# Fitting a helical minibinder to Bacillus subtilis YkvR

The binder in this run came to cover a surface of YkvR, an uncharacterized protein from Bacillus subtilis, made up of a short helix, neighbouring strands and the loops around them. That surface offered a mixture of aromatic rings, aliphatic side chains and polar groups.

Target sequence: MKTLRLNNVTLEMAAYQEESEPKRKIAFTLNVTSETYHDIAVLLYEKTFNVEVPERDLAFRGEMTNYSTSLTNLYEPGAVSEFYIEITEIDKNADS

The starting design was an 84-residue minibinder: PFNYTIKEFSEKAIKIVEEYEKKGGKEARFKILLNTIKYMLFYLAIGKEPVEEGLKRLKDLLKLDSRLQELYNFVDSYEKERNQ

This is the structural model for those sequences.
Amino acid sequence: MKTLRLNNVTLEMAAYQEESEPKRKIAFTLNVTSETYHDIAVLLYEKTFNVEVPERDLAFRGEMTNYSTSLTNLYEPGAVSEFYIEITEIDKNADS
Amino acid sequence: PFNYTIKEFSEKAIKIVEEYEKKGGKEARFKILLNTIKYMLFYLAIGKEPVEEGLKRLKDLLKLDSRLQELYNFVDSYEKERNQ
Repeated sequence: MKTLRLNNVTLEMAAYQEESEPKRKIAFTLNVTSETYHDIAVLLYEKTFNVEVPERDLAFRGEMTNYSTSLTNLYEPGAVSEFYIEITEIDKNADS
Repeated sequence: PFNYTIKEFSEKAIKIVEEYEKKGGKEARFKILLNTIKYMLFYLAIGKEPVEEGLKRLKDLLKLDSRLQELYNFVDSYEKERNQ
């Protein structure tokens, strides 16, 4: 099980893949409950992320490039949903 | 002034969110935001969230994207009228 940090928020990933070509990218899954849903959604709405995966000695600045979810049951107490997320490294020179 | 109960208000707000869902296309983070807003509104509607705290948290979410300004104004107006 791998630890992820996004903008200094520590998360546990349920699944993890990484690519380095053509750009650095991580793809991961989070288990989300009705208790964590709000804070995770606010975090994921950031335009860009400082991404750290310490167990892989990986750090980069990225943006979300894909998202998928199974959010059908968060209205039930204790419900768990899986958020699938892809974050791809960005080139900050593109902002100029 | 509004004469809506929190349940009636929340249900009307959910319909507005559904309109945003139709317009928003496939932008991933906007879909997450809208789903979160609908979850909050449902929780308010069934009485599982303190109304004052729930409306404040809802406004915090609505501030994240300027496309939601109309809904923000609707929530803000309801909050202010309710506090009178």

All structures and binding outcomes here were computed predictions, and none was measured. Each variant was made from the best design so far, called the reference, and compared with it. Mutated residues always belong to the binder.

## 1. Arg57 to Tyr, Leu64 to Phe, Asp65 to Met

Arg57 and Leu64 sat in the binder's third helix and Asp65 in the following loop. Their partners were unknown, since the starting design had no reliable placement on YkvR. The variant was a poorer predicted binder. It could not be placed reliably either, so contacts could not explain the result.

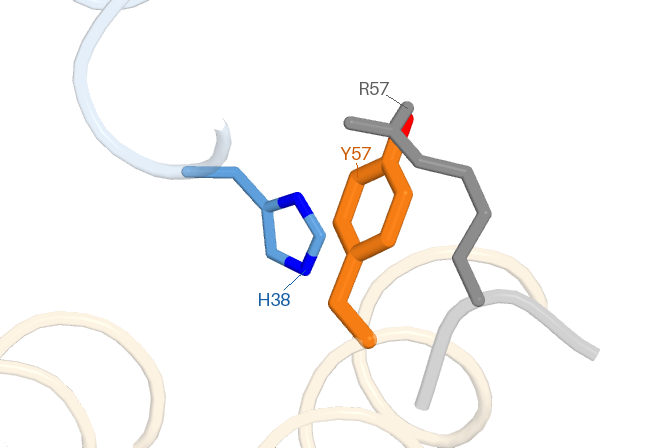
Arg57 to Tyr is shown near target His38, with the old side chain gray, the new one orange and the target residue blue. Only one of the repeated predictions is pictured each time, with dashes for its possible hydrogen bonds; the text goes by what most predictions agree on, which may be fewer bonds.

## 2. Tyr39 to Glu, Leu64 to Thr

These mutations put a charge in the second helix and a small polar residue in the third, at positions still without defined contacts. Together they were predicted to diminish binding. The binding mode remained uncertain, leaving the loss of hydrophobic surface as only a possible cause.

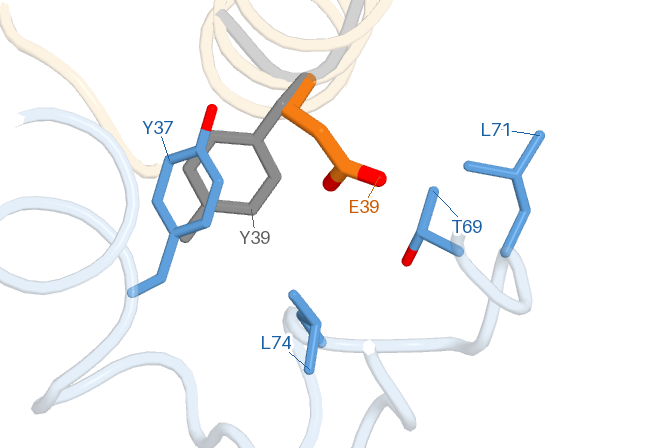
Tyr39 to Glu is shown with target Tyr37, Thr69, Leu71 and Leu74, the old binder overlaid on the new pose.

## 3. Phe30 to Trp, Asp65 to Trp

Tryptophan replaced Phe30 in the second helix and Asp65 in the loop, neither of which had a known partner. Predicted binding was diminished, and the starting design remained the reference. The larger rings produced no settled pose from which to read a reason.

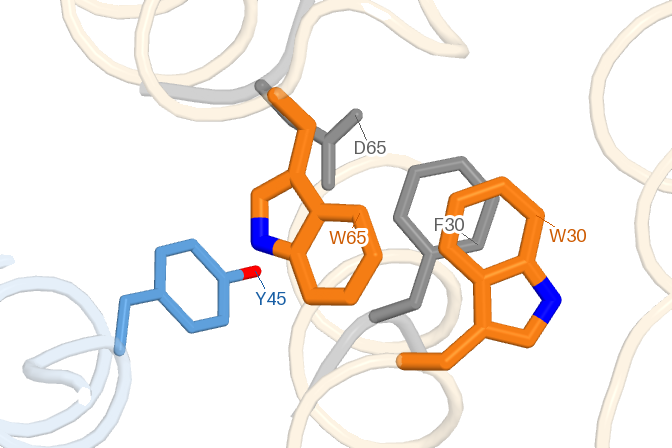
Phe30 to Trp and Asp65 to Trp are shown with target Tyr45.

## 4. Thr36 to Ala, Lys48 to Tyr

Thr36 lay in the second helix and Lys48 in the loop after it, both without assignable contacts. This pair was predicted to boost binding and became the reference.

The binder now had a credible pose, in which Ala36 rested against target Tyr37 and Tyr48 just grazed target Pro77. Alanine favors helices more than threonine does, and its small size may have let the helix approach the target ring. The tyrosine could also have contributed, as neither mutation was tested alone.

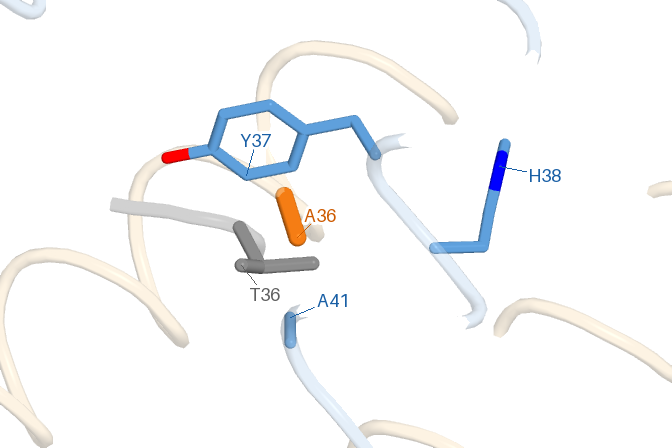
Thr36 to Ala is shown with target Tyr37, His38 and Ala41.

## 5. Tyr39 to Phe, Tyr43 to Arg

In the second helix, Tyr39 touched target Ser34, Leu74 and Tyr75, while Tyr43 touched target Ser34. Changing both left predicted binding about the same, so the reference stood.

Phe39 contacted target Ser34, Tyr37 and Leu74. Arg43 kept the old contact and hydrogen-bonded to the backbone of target Leu74 and Tyr75. Shifts elsewhere, including binder Ala36 leaving target Tyr37, may have offset those bonds.

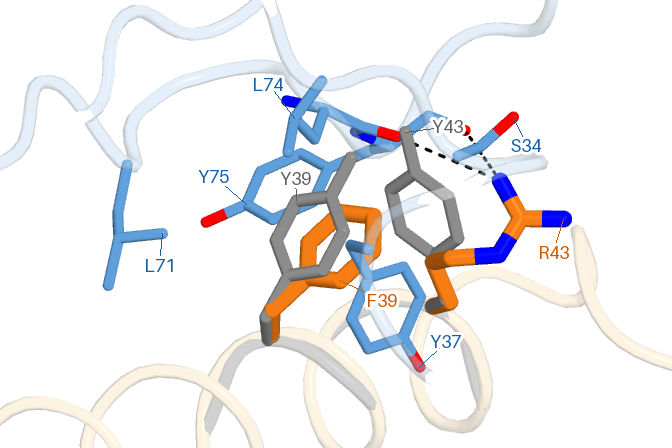
Tyr39 to Phe and Tyr43 to Arg are overlaid near target Ser34, Tyr37, Leu71, Leu74 and Tyr75.

## 6. Arg29 to Leu, Leu64 to Thr

Arg29, in the second helix, lay against target Tyr45 and hydrogen-bonded to its backbone. Leu64 met target Val42 and Tyr45 from the third helix. The result was a poorer predicted binder, which no longer docked convincingly. A leucine side chain cannot donate a hydrogen bond and threonine offers less nonpolar surface, so the hold on target Tyr45 may have loosened from both helices.

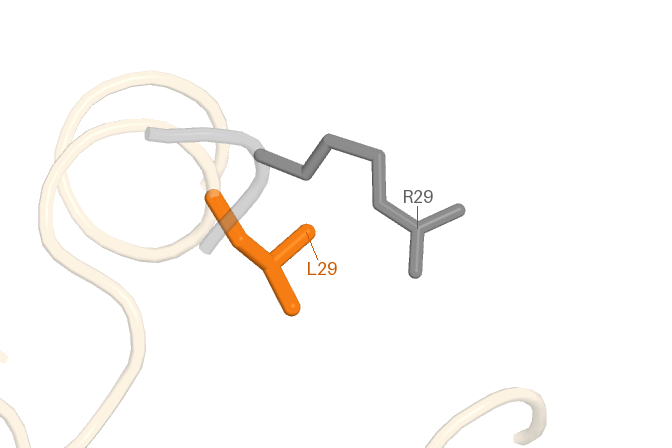
Arg29 to Leu is shown as an overlay, with no target residue close enough to draw.

## 7. Asn35 to Trp, Leu61 to Phe

Asn35 in the second helix contacted target Leu71, and Leu61 in the third contacted target His38. The variant was probably a poorer predicted binder and was not kept. Its placement became uncertain. Crowding by the bulkier side chains was plausible, though no contacts were available to confirm it.

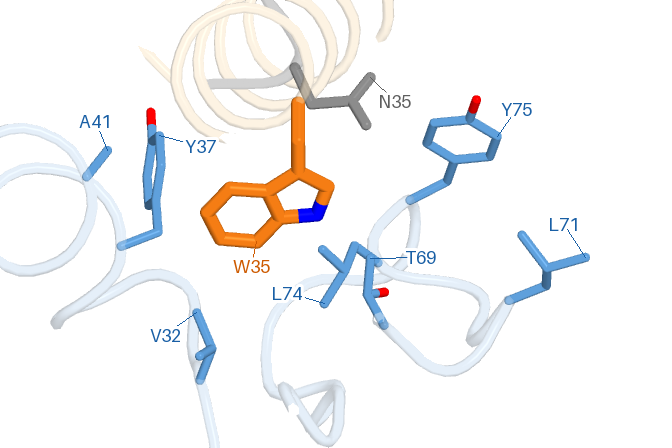
Asn35 to Trp is shown among target residues including Tyr37, Thr69, Leu71 and Leu74.

## 8. Lys38 to Met, Phe42 to Leu

Along the second helix, Lys38 had no consistent partner, while Phe42 leaned on target Tyr75. Predicted binding was essentially unchanged, and neither mutation was retained.

Met38 likewise found no steady partner, and Leu42 reached target Leu74 and Tyr75, amid gains and losses elsewhere. An aromatic ring therefore seemed dispensable at binder position 42.

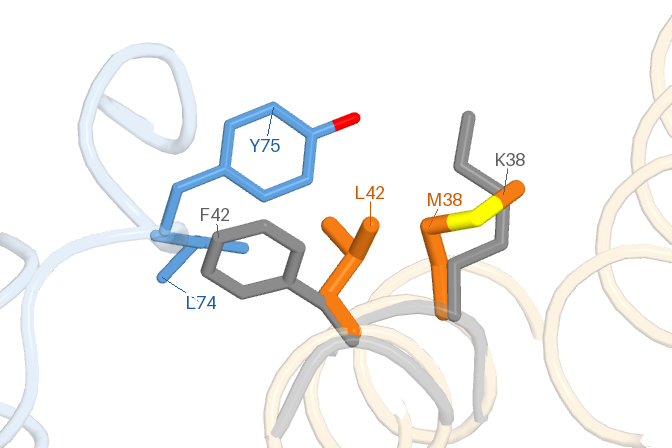
Lys38 to Met and Phe42 to Leu are shown as an overlay with target Leu74 and Tyr75.

## 9. Ala28 to Pro, Asp60 to Glu

Ala28, early in the second helix, touched target Tyr67. Asp60 in the third helix made no lasting contact. The mutations gave a better predicted binder, and both were carried forward.

Pro28 lay along target strand residues Met64, Thr65 and Asn66, and Glu60 touched and hydrogen-bonded to target His38. New hydrogen bonds also joined binder Asn35 to target Tyr67, and the backbone of binder Met40 to target Tyr37. Proline is often tolerated near the start of a helix, and glutamate's extra methylene probably supplied reach that aspartate lacked. Either could have driven the gain.

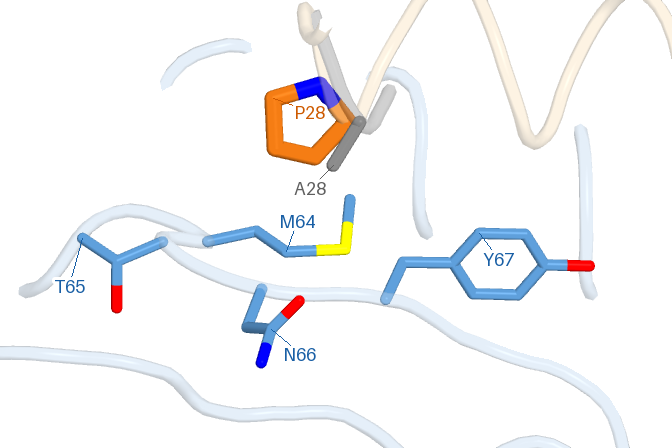
Ala28 to Pro is overlaid beside target Met64, Thr65, Asn66 and Tyr67.

## 10. Asn35 to His, Tyr43 to Arg, Arg57 to Lys

Asn35 hydrogen-bonded to target Tyr67, and Tyr43 touched target Ser34 and Tyr37. Arg57 met target His38 through packing and a backbone hydrogen bond. The combination was predicted to boost binding and replaced the reference.

His35 preserved the bond to target Tyr67 while adding contact with target Thr69 and Phe83. Arg43 lay on target Tyr75, and Lys57 retained only the packing with target His38. Binder Tyr39 gained a hydrogen bond to the backbone of target Leu74 and binder Tyr48 reached target Tyr75, although binder Met40 lost its backbone bond.

Histidine's compact polar ring may have suited a space too tight for tryptophan. Arg43 had already appeared in a neutral variant, but that did not establish which mutation mattered here.

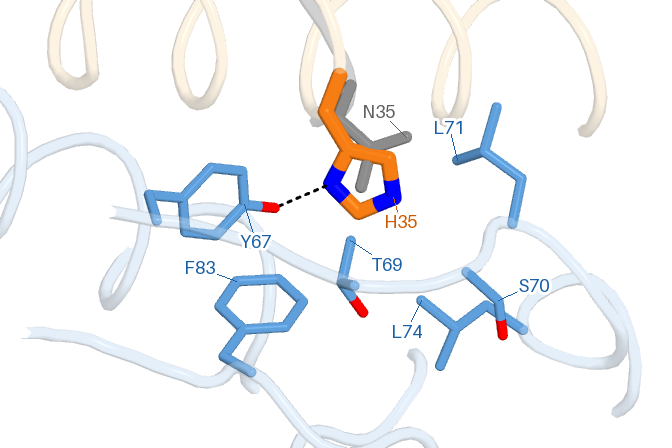
Asn35 to His is shown among target residues including Tyr67, Thr69 and Phe83.

## 11. Leu33 to Asn, Leu64 to Glu

Leu33 in the second helix and Leu64 in the third both pressed against target Tyr45. Replacing them made a far poorer predicted binder, with no dependable pose. The leucines probably formed a hydrophobic seat for the target ring, whereas an amide and a carboxylate would be costly to remove from water.

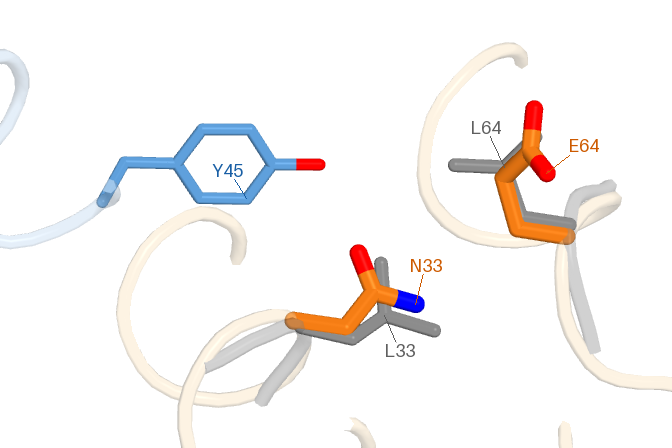
Leu33 to Asn and Leu64 to Glu are shown as an overlay with target Tyr45.

## 12. Ile32 to Leu, Tyr39 to Phe

Ile32, in the second helix, nestled among target Leu44, Tyr67 and Phe83. Tyr39 touched target Ser34, Tyr37, Leu74 and Tyr75 and bonded to the Leu74 backbone. Little changed in predicted binding, and the reference stayed.

Leu32 added target Ala41 and Met64 to the old partners, while Phe39 lost the hydrogen bond and contact with target Tyr75. The effects may have cancelled, or both positions may simply have accepted similar hydrophobic shapes.

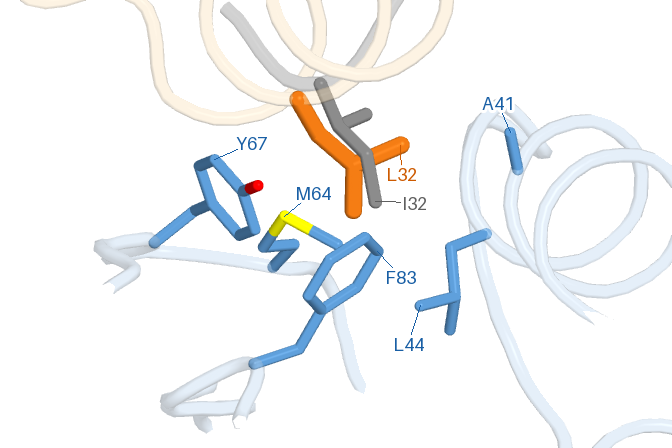
Ile32 to Leu is shown with target Ala41, Leu44, Met64, Tyr67 and Phe83.

## 13. Met40 to Trp, Tyr48 to Met

Met40 in the second helix only brushed target Tyr37, whereas Tyr48 spanned target loop residues Tyr75, Glu76 and Pro77. These mutations were predicted to diminish binding and were dropped.

Trp40 touched and hydrogen-bonded to target His38, but Met48 kept only target Tyr75. Binder His35, Ala36 and Tyr39 also lost packing with target Phe83, Tyr37 and Ser34, respectively. Reduced loop coverage, or a helix nudged aside by tryptophan, could have outweighed the new bond.

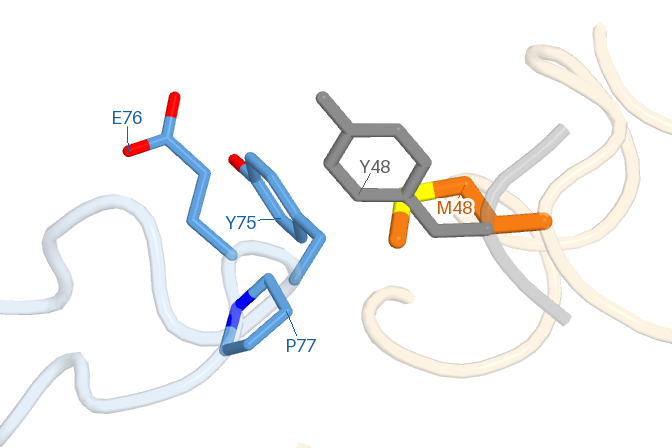
Tyr48 to Met is shown with target Tyr75, Glu76 and Pro77.

## 14. Tyr39 to Leu, Asp65 to Ile

Tyr39 still bridged target Ser34, Tyr37, Leu74 and Tyr75, and Asp65 touched and hydrogen-bonded to target Tyr45. The variant was a comparable predicted binder and was not adopted.

Leu39 contacted target Tyr37, Leu71, Leu74 and Tyr75, and Ile65 stayed against target Tyr45. Both positions lost their hydrogen bonds, suggesting that nonpolar packing and adjustments nearby could compensate.

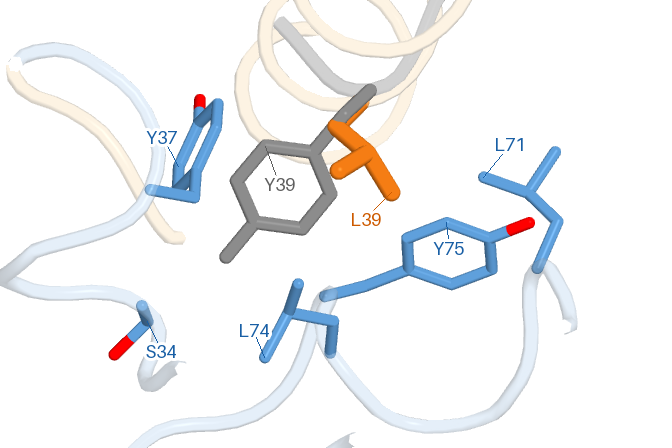
Tyr39 to Leu is shown with target Ser34, Tyr37, Leu71, Leu74 and Tyr75.

## What the predictions favored

Variant 10 was the best overall and a far better predicted binder than the start, with a moderately confident modelled interface. It carried Ala28 to Pro, Asn35 to His, Thr36 to Ala, Tyr43 to Arg, Lys48 to Tyr, Arg57 to Lys and Asp60 to Glu.

Final sequence: PFNYTIKEFSEKAIKIVEEYEKKGGKEPRFKILLHAIKYMLFRLAIGYEPVEEGLKKLKELLKLDSRLQELYNFVDSYEKERNQ

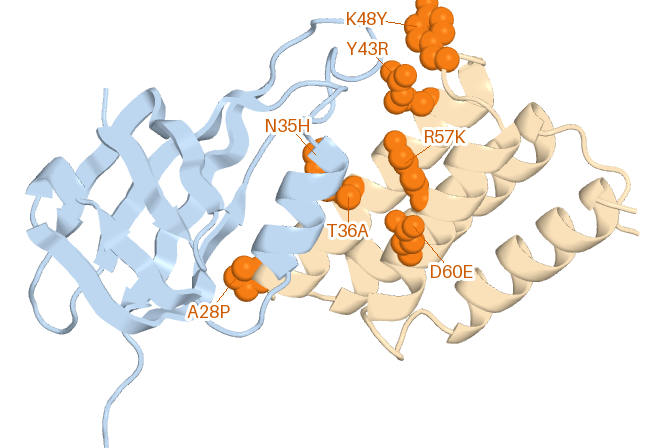
The final complex is shown with the target pale blue, the binder pale orange and the side chains that differ from the start as orange spheres.

Because mutations always came in groups, preferences at single positions remained inferences. The predictions favored a hydrophobic centre, with binder Leu33 and Leu64 against target Tyr45, and isoleucine or leucine at binder position 32 against target Leu44, Tyr67 and Phe83. A small alanine at binder position 36 suited target Tyr37, while binder position 39 accepted tyrosine, phenylalanine or leucine.

Around that centre, they favored binder Pro28 on the target strand and Tyr48 across the target loop, beside Arg43. Binder Arg29, His35 and Glu60 supplied hydrogen bonds to the target's Tyr45 backbone, Tyr67 and His38, respectively.

The predictions argued against tryptophan at binder position 40 and probably 35, and against giving up the ring at 48. Their strongest warning concerned polar or charged replacements for the binder leucines facing target Tyr45.